The target is Replication factor A protein 3 from Galdieria: MTTVSALPTEKAPFVNGSTIRQYVGKKVFIAGKVISLREGTLLVQTSDQQQLQIFGSRCTVGEGVPILCLVFVSPNGTATEIQTFPAGNNFDLNLYEEVSKFCNGPFASLF

The starting binder is a nanobody (VHH): EVQLVESGGGLVQAGGSLRLSCVASGIIVRNADIAWYRQPPGNERDWVATIGPRYIFYADSVKGRFTVSRDNAKNTLYLQMNSLEPEDTATYYCWDLRRDIWGQGTLVTVSS

Modelled complex:
Amino acid sequence: MTTVSALPTEKAPFVNGSTIRQYVGKKVFIAGKVISLREGTLLVQTSDQQQLQIFGSRCTVGEGVPILCLVFVSPNGTATEIQTFPAGNNFDLNLYEEVSKFCNGPFASLF
Amino acid sequence: EVQLVESGGGLVQAGGSLRLSCVASGIIVRNADIAWYRQPPGNERDWVATIGPRYIFYADSVKGRFTVSRDNAKNTLYLQMNSLEPEDTATYYCWDLRRDIWGQGTLVTVSS
Repeated sequence: MTTVSALPTEKAPFVNGSTIRQYVGKKVFIAGKVISLREGTLLVQTSDQQQLQIFGSRCTVGEGVPILCLVFVSPNGTATEIQTFPAGNNFDLNLYEEVSKFCNGPFASLF
Repeated sequence: EVQLVESGGGLVQAGGSLRLSCVASGIIVRNADIAWYRQPPGNERDWVATIGPRYIFYADSVKGRFTVSRDNAKNTLYLQMNSLEPEDTATYYCWDLRRDIWGQGTLVTVSS
């Protein structure tokens, strides 16, 4: 291991259900509301009203709770949980959606 | 202490096959989410495949040619690489997604 590019650090853009597929093989933040959790598979309704399966989840919050999740992006609109943060019931998913639109262009490095 | 150690790399001719191993200690691979990455010479690392307890995903560039598997008794992951192409030349790493632990890597060179 000889380069910084081998370290799993640095920017993780904020994405939504529509843009996450652009990041296959990378880490991203995504927010949404919990739809269900079954046997470590978390189903989330994203800020742009799509559904995302997140595998390997250790999430303990219940249905309807907003979360922010750092995930590794997989093909076909799925992901693997790296870490999930409860966002609280006052988390503004509409504001998150606006932020995610800004963060996914050439300005991702600003975040 | 968690460690991942890759092995099995080497020189192979195009069209050939190679099996890489990722031996884990300090974690139980049956319950882990581990990704294979590769770094071609002079380039950024690229995702190859990810295996978790109930899923396996592959990058499009390797789908149908590479297979990830797990031997829980040996606490080892394998990457079976078939139909190798010169573009598969890279140092291959395994990575524990949750613990942010990388192996030291194993070099695969595919000659034309």

The site spans strands and loops of the target. The strands offer the hydrophobic side chains of F55, F72 and I82 and the hydroxyls of T41, S74 and T80, along with G25, K27 and E81. The loops add L7, E39, G56, R58, P75 and N76. Numbering is sequential along each chain and follows no antibody convention.

All structures and effects on binding here are computed, and none has been tested by experiment. Each mutant is made from, and compared with, the best design so far, called the reference. The first reference is the starting nanobody, which cannot be placed reliably on the target.

F57D, in the binder's CDR2, likely gives a poorer binder than the reference. It trades an aromatic ring for a short acidic side chain. Neither version has a dependable position on the target, so no contact can be cited as the cause.

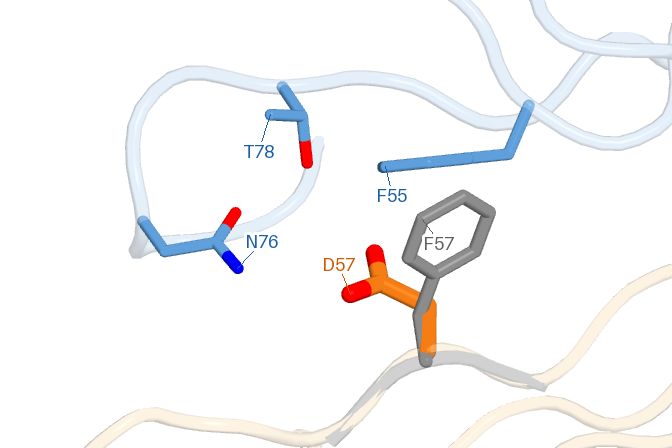
F57D is shown with the old binder laid onto the new pose, the old side chain gray, the new one orange, and target F55, N76 and T78 blue. These views use one predicted model apiece and draw its polar contacts as dashes; the discussion ignores those that don't recur across predictions.

For D100R, in CDR3, the computed verdict is detrimental. The replacement reverses a charge and lengthens the side chain, but the binding mode remains unsettled and offers no explanation. D100 stays.

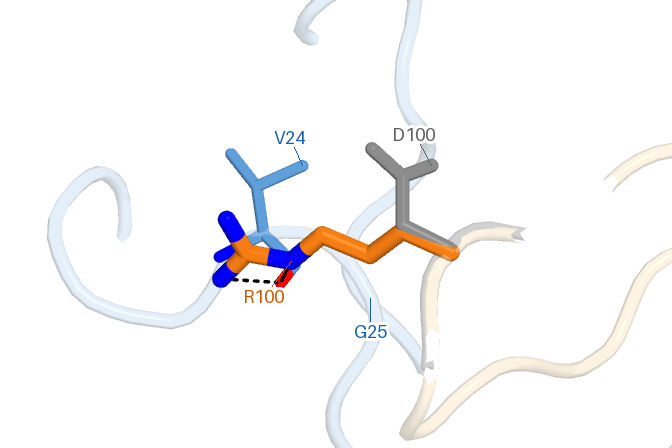
D100R is shown with target V24 and G25, the old binder laid onto the new pose.

F57R is expected to weaken binding. On this background, then, neither a positive nor a negative side chain improves on the phenyl ring. The complex is still too uncertain to say why.

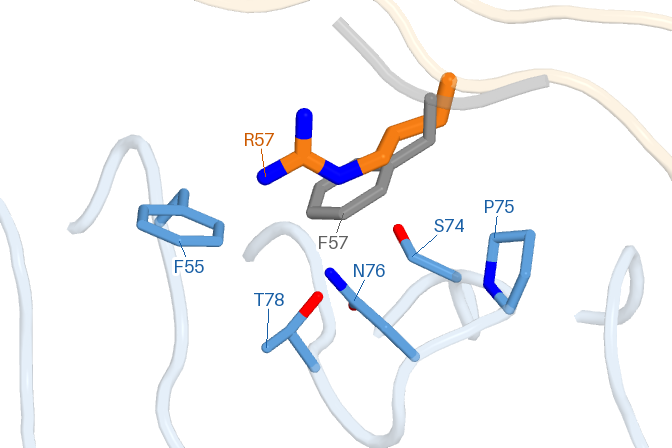
F57R is shown with target F55, S74, P75, N76 and T78.

Y55W, also in CDR2, probably makes a worse binder. The position stays aromatic but grows bulkier and loses its hydroxyl. Without a trustworthy placement, these effects cannot be told apart.

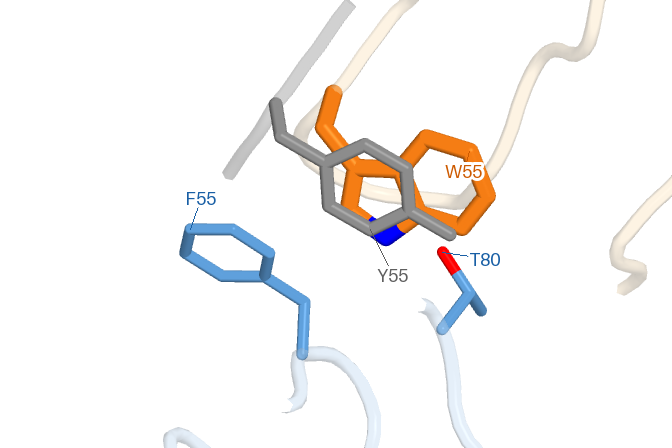
Binder Y55W is shown with target F55 and T80.

Of the reference and the D100L mutant, the better predicted binder is the reference. Like the earlier charge reversal, putting a hydrophobic side chain in place of this CDR3 acid leaves the interface undefined.

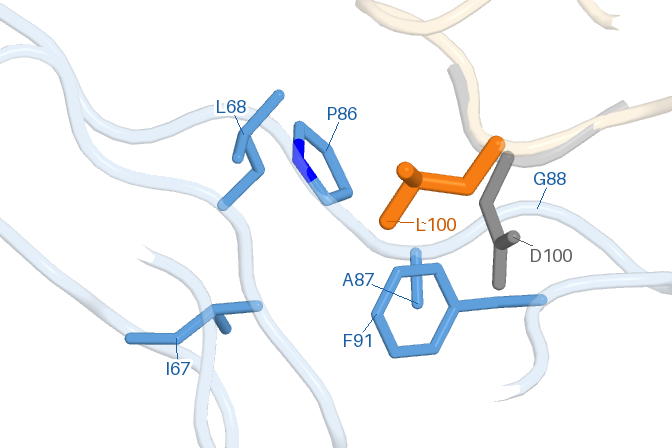
D100L is shown with target I67, L68, P86 and F91, the old binder laid onto the new pose.

Consider T50L + R98K + D100R. Relative to the reference, predicted affinity is lowered. The mutant adds hydrophobic bulk to CDR2 and, in CDR3, exchanges one basic residue for another and repeats the charge reversal. D100R is unfavorable alone and may contribute, but there are no reliable contacts, and the other two replacements cannot be judged separately.

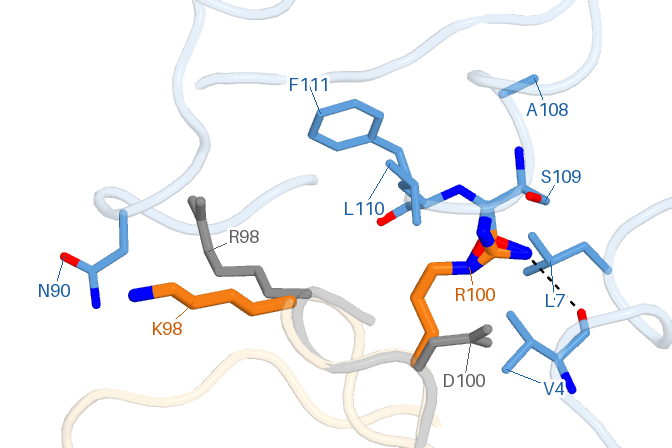
R98K + D100R is shown with target V4, L7, N90, L110 and F111, the old binder laid onto the new pose.

With D33H in CDR1, the nanobody is likely a poorer binder than the reference. A small carboxylate gives way to a larger, mostly neutral ring. Again the geometry is too doubtful to interpret.

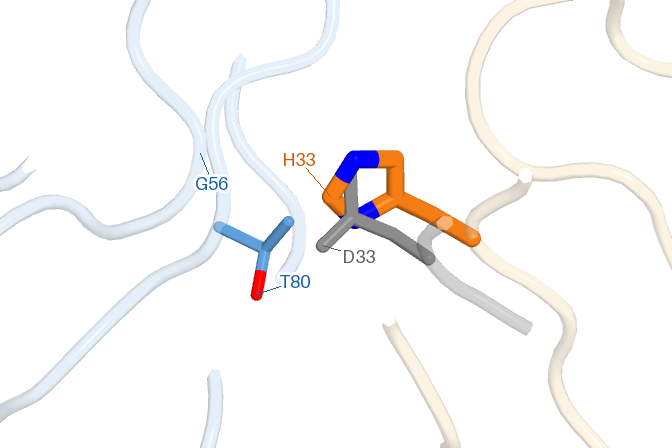
D33H is shown with target G56 and T80.

The modeled effect of R98P is detrimental. Proline removes a positive charge and a backbone NH, and it restricts the shape of CDR3. Any of these could matter, though no firm contacts show which. The starting nanobody remains the reference.

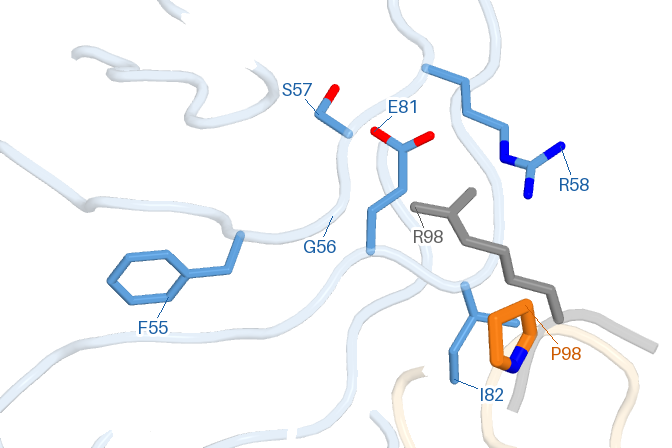
R98P is shown with target G56, R58, E81 and I82.

Y55H + F57D + R98K is expected to improve binding, and the nanobody now takes up a defined position. In CDR2, H55 rests against target F55 and hydrogen-bonds to target T80, while D57 hydrogen-bonds to target S74 and lies against P75. Compact polar side chains plausibly suit these target hydroxyls. In CDR3, K98 hydrogen-bonds to the backbone of target G56 and E81, despite the nearby positive charge of target R58.

This mutant becomes the reference, with the credit belonging to the combination. F57D alone was unfavorable, so its value appears to depend on the replacements that accompany it.

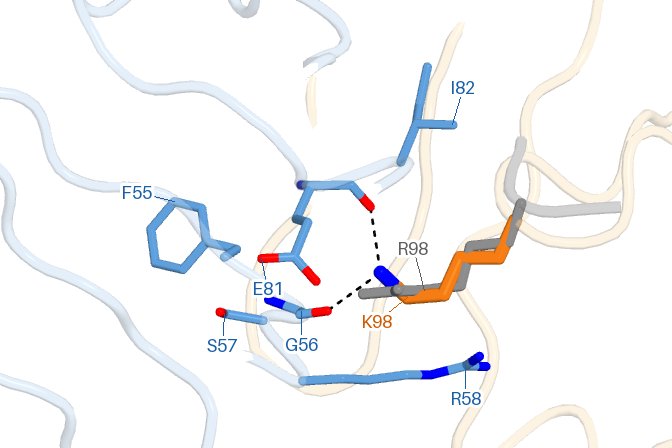
R98K is shown with target G56, R58, E81 and I82.

T50L on its own probably makes a better binder. Threonine at this CDR2 position only grazes target F72, whereas the longer, nonpolar leucine sits against the ring. Binder L97 also gains contact with target I82, which suggests a closer fit over the hydrophobic part of the site. L50 is carried forward. It appeared earlier in an unfavorable triple mutant, a reminder that rejecting a combination says little about each member.

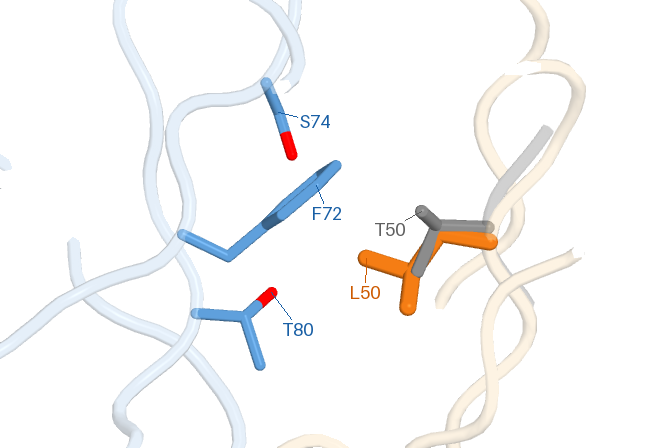
T50L is shown with target F72, S74 and T80.

Between the reference and W95Q, the prediction favors the mutant. At the base of CDR3, W95 lies against target K27, which the smaller glutamine hardly reaches. Binder Y37 also loses its hydrogen bond to the backbone of target G25, and binder W47 loses contact with target V24. In exchange, binder L50 reaches target T80.

The losses make this result hard to explain from contacts alone. One possibility is that removing the bulky indole lets the nanobody settle toward T80, where a close fit may matter more. Q95 joins the reference.

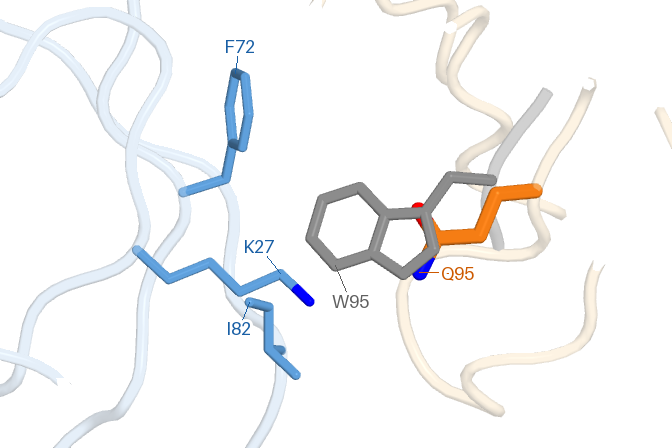
W95Q is shown with target K27, F72 and I82.

Take H55N next. Predicted affinity is raised relative to the reference. Asparagine does what histidine did, lying against target F55 and hydrogen-bonding to target T80, so the contacts do not account for the gain. The smaller amide may make the same bond with better geometry, and a ring appears unnecessary here. N55 is kept.

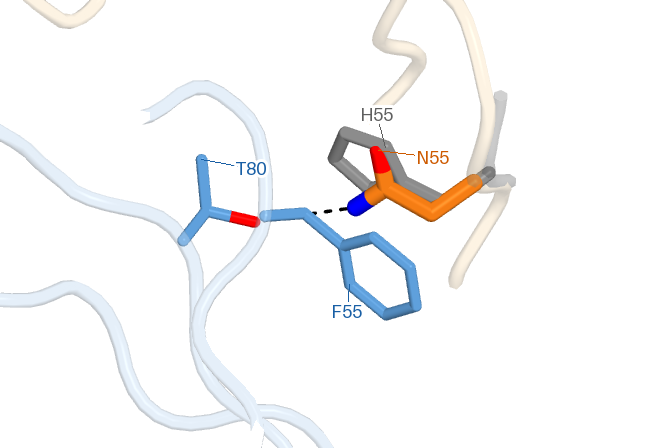
Binder H55N is shown with target F55 and T80.

N55H + L97N + K98V likely gives a far poorer binder than the reference. In the reference, binder L97 covers target F72, T80 and I82, and binder K98 lies along target R58 and I82 while bonding to the backbone of G56 and E81. The mutant can no longer be placed with confidence.

Asparagine is a poor match for a largely nonpolar patch, and valine has neither the reach nor the amino group of lysine. Since H55 was compatible with a defined interface earlier, the CDR3 replacements are the likelier cause, although neither is tested alone. The reference is unchanged.

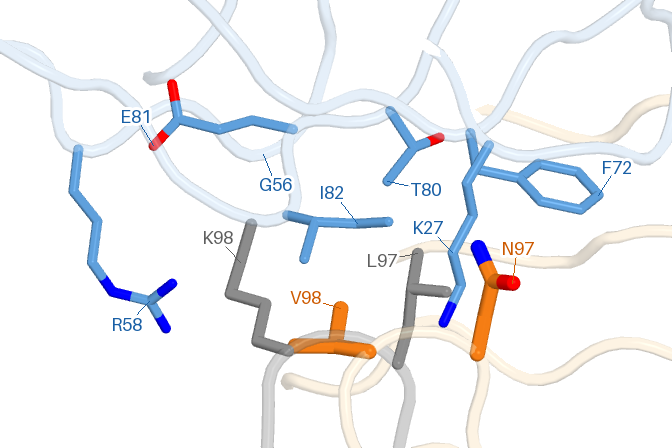
L97N + K98V is shown with target G56, R58, F72, T80, E81 and I82.

For R54L + D57E + Y58L, all in CDR2, the computed verdict is detrimental. Binder R54 lies against target E39, forming a salt bridge with its side chain and a hydrogen bond to its backbone. Leucine can form neither and contacts target F55 instead. The longer E57 still touches target S74 and P75, but its hydrogen bond goes to N76 in place of S74. Binder position 58 only brushes P75 in either form.

Losing the pairing with E39 is a plausible cause, but the redirected hydrogen bond may share the blame. None of the three is retained.

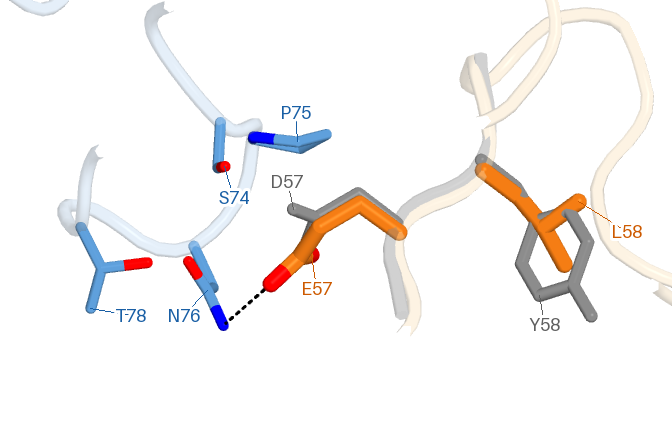
D57E + Y58L is shown with target S74, P75, N76 and T78.

L50Y is expected to weaken binding greatly. Tyrosine keeps the contact with target F72 but loses T80. Binder D33 also leaves T80, and binder R54 loses its packing and backbone hydrogen bond with target E39. Meanwhile, binder Y37 and W47 recover their contacts with target G25 and V24, respectively, and binder L97 gains a backbone hydrogen bond with target K27.

Much of this reverses the changes seen with W95Q. The phenol ring may be too large for the space, tipping the nanobody away from T80 and E39. L50 stays.

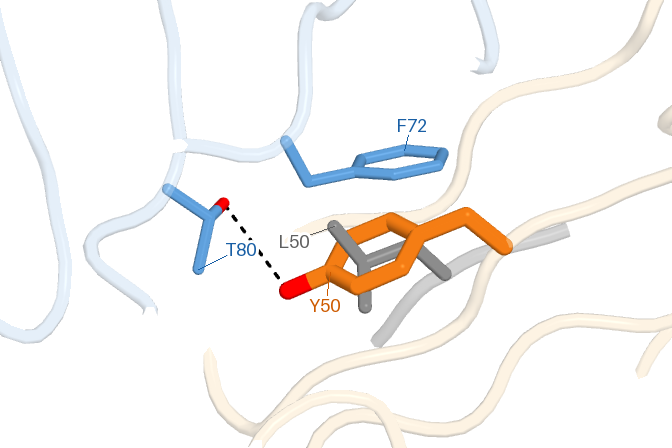
L50Y is shown with target F72 and T80.

D57F + L97I + K98R probably makes a much worse binder. F57 lies against target F55, S74 and P75 but cannot keep the hydrogen bond to S74. I97, branched closer to the backbone than leucine, holds target F72 and T80 but loses I82. R98 preserves the bonds to the backbone of target G56 and E81 and stays near the charge of R58, yet no longer packs against R58 or I82.

The whole nanobody shifts. Binder L50 and N55 lose their packing and hydrogen bond, respectively, with target T80, while the contacts of Y37 with target G25 and W47 with target V24 return. Binder R99 moves away from target R58, but any relief of repulsion appears insufficient. No single replacement can be blamed, and the reference stands.

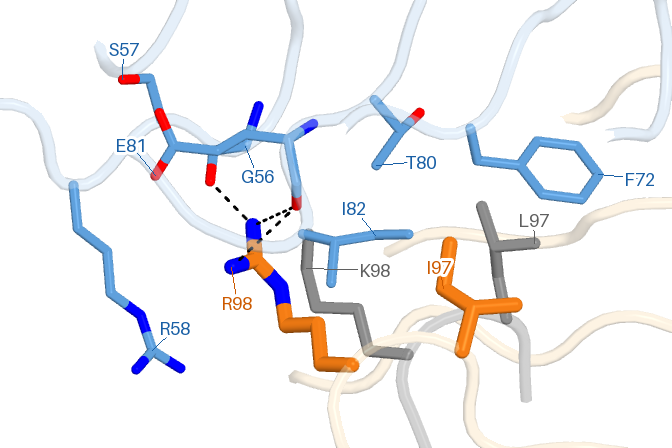
L97I + K98R is shown with target G56, R58, F72, T80, E81 and I82.

The best design overall carries T50L + Y55N + F57D + W95Q + R98K. It has a confidently modeled interface and is predicted to bind far better than the starting nanobody.

Its sequence is: EVQLVESGGGLVQAGGSLRLSCVASGIIVRNADIAWYRQPPGNERDWVALIGPRNIDYADSVKGRFTVSRDNAKNTLYLQMNSLEPEDTATYYCQDLKRDIWGQGTLVTVSS

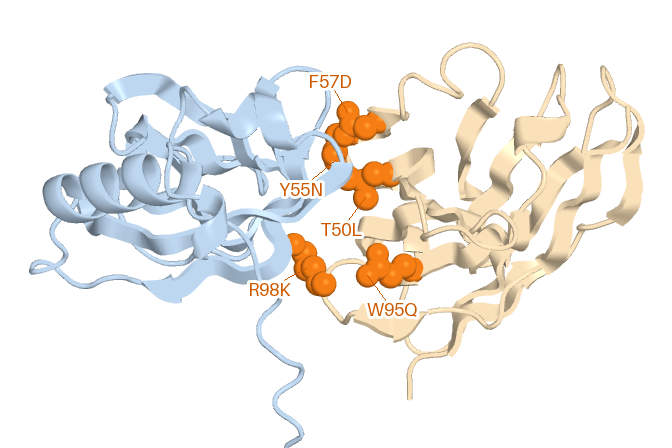
The final complex is shown with the target pale blue, the binder pale orange, and the side chains that differ from the start as orange spheres.

The predictions favor a binder that covers target F72, T80 and I82 with medium-sized aliphatic side chains, here L50 and L97. Binder D33 also rests on T80, framework W47 lies over target G25, F72 and P75, and D100 touches target L7. Around this center they favor polar groups of suitable length: R54 to pair with target E39, a small amide at 55 for the T80 hydroxyl, a short acid at 57 for S74, and lysine at 98 to reach the backbone of G56 and E81. Support for the choices at 54, 57, 97 and 98 comes from combined replacements and is less direct.

The predictions disfavor tyrosine at 50, tryptophan at 95, and combinations that disturb L97 and K98 or give up the pairing with E39. Extra contacts around target V24, G25 and K27 appear to be a poor exchange for a close fit over T80.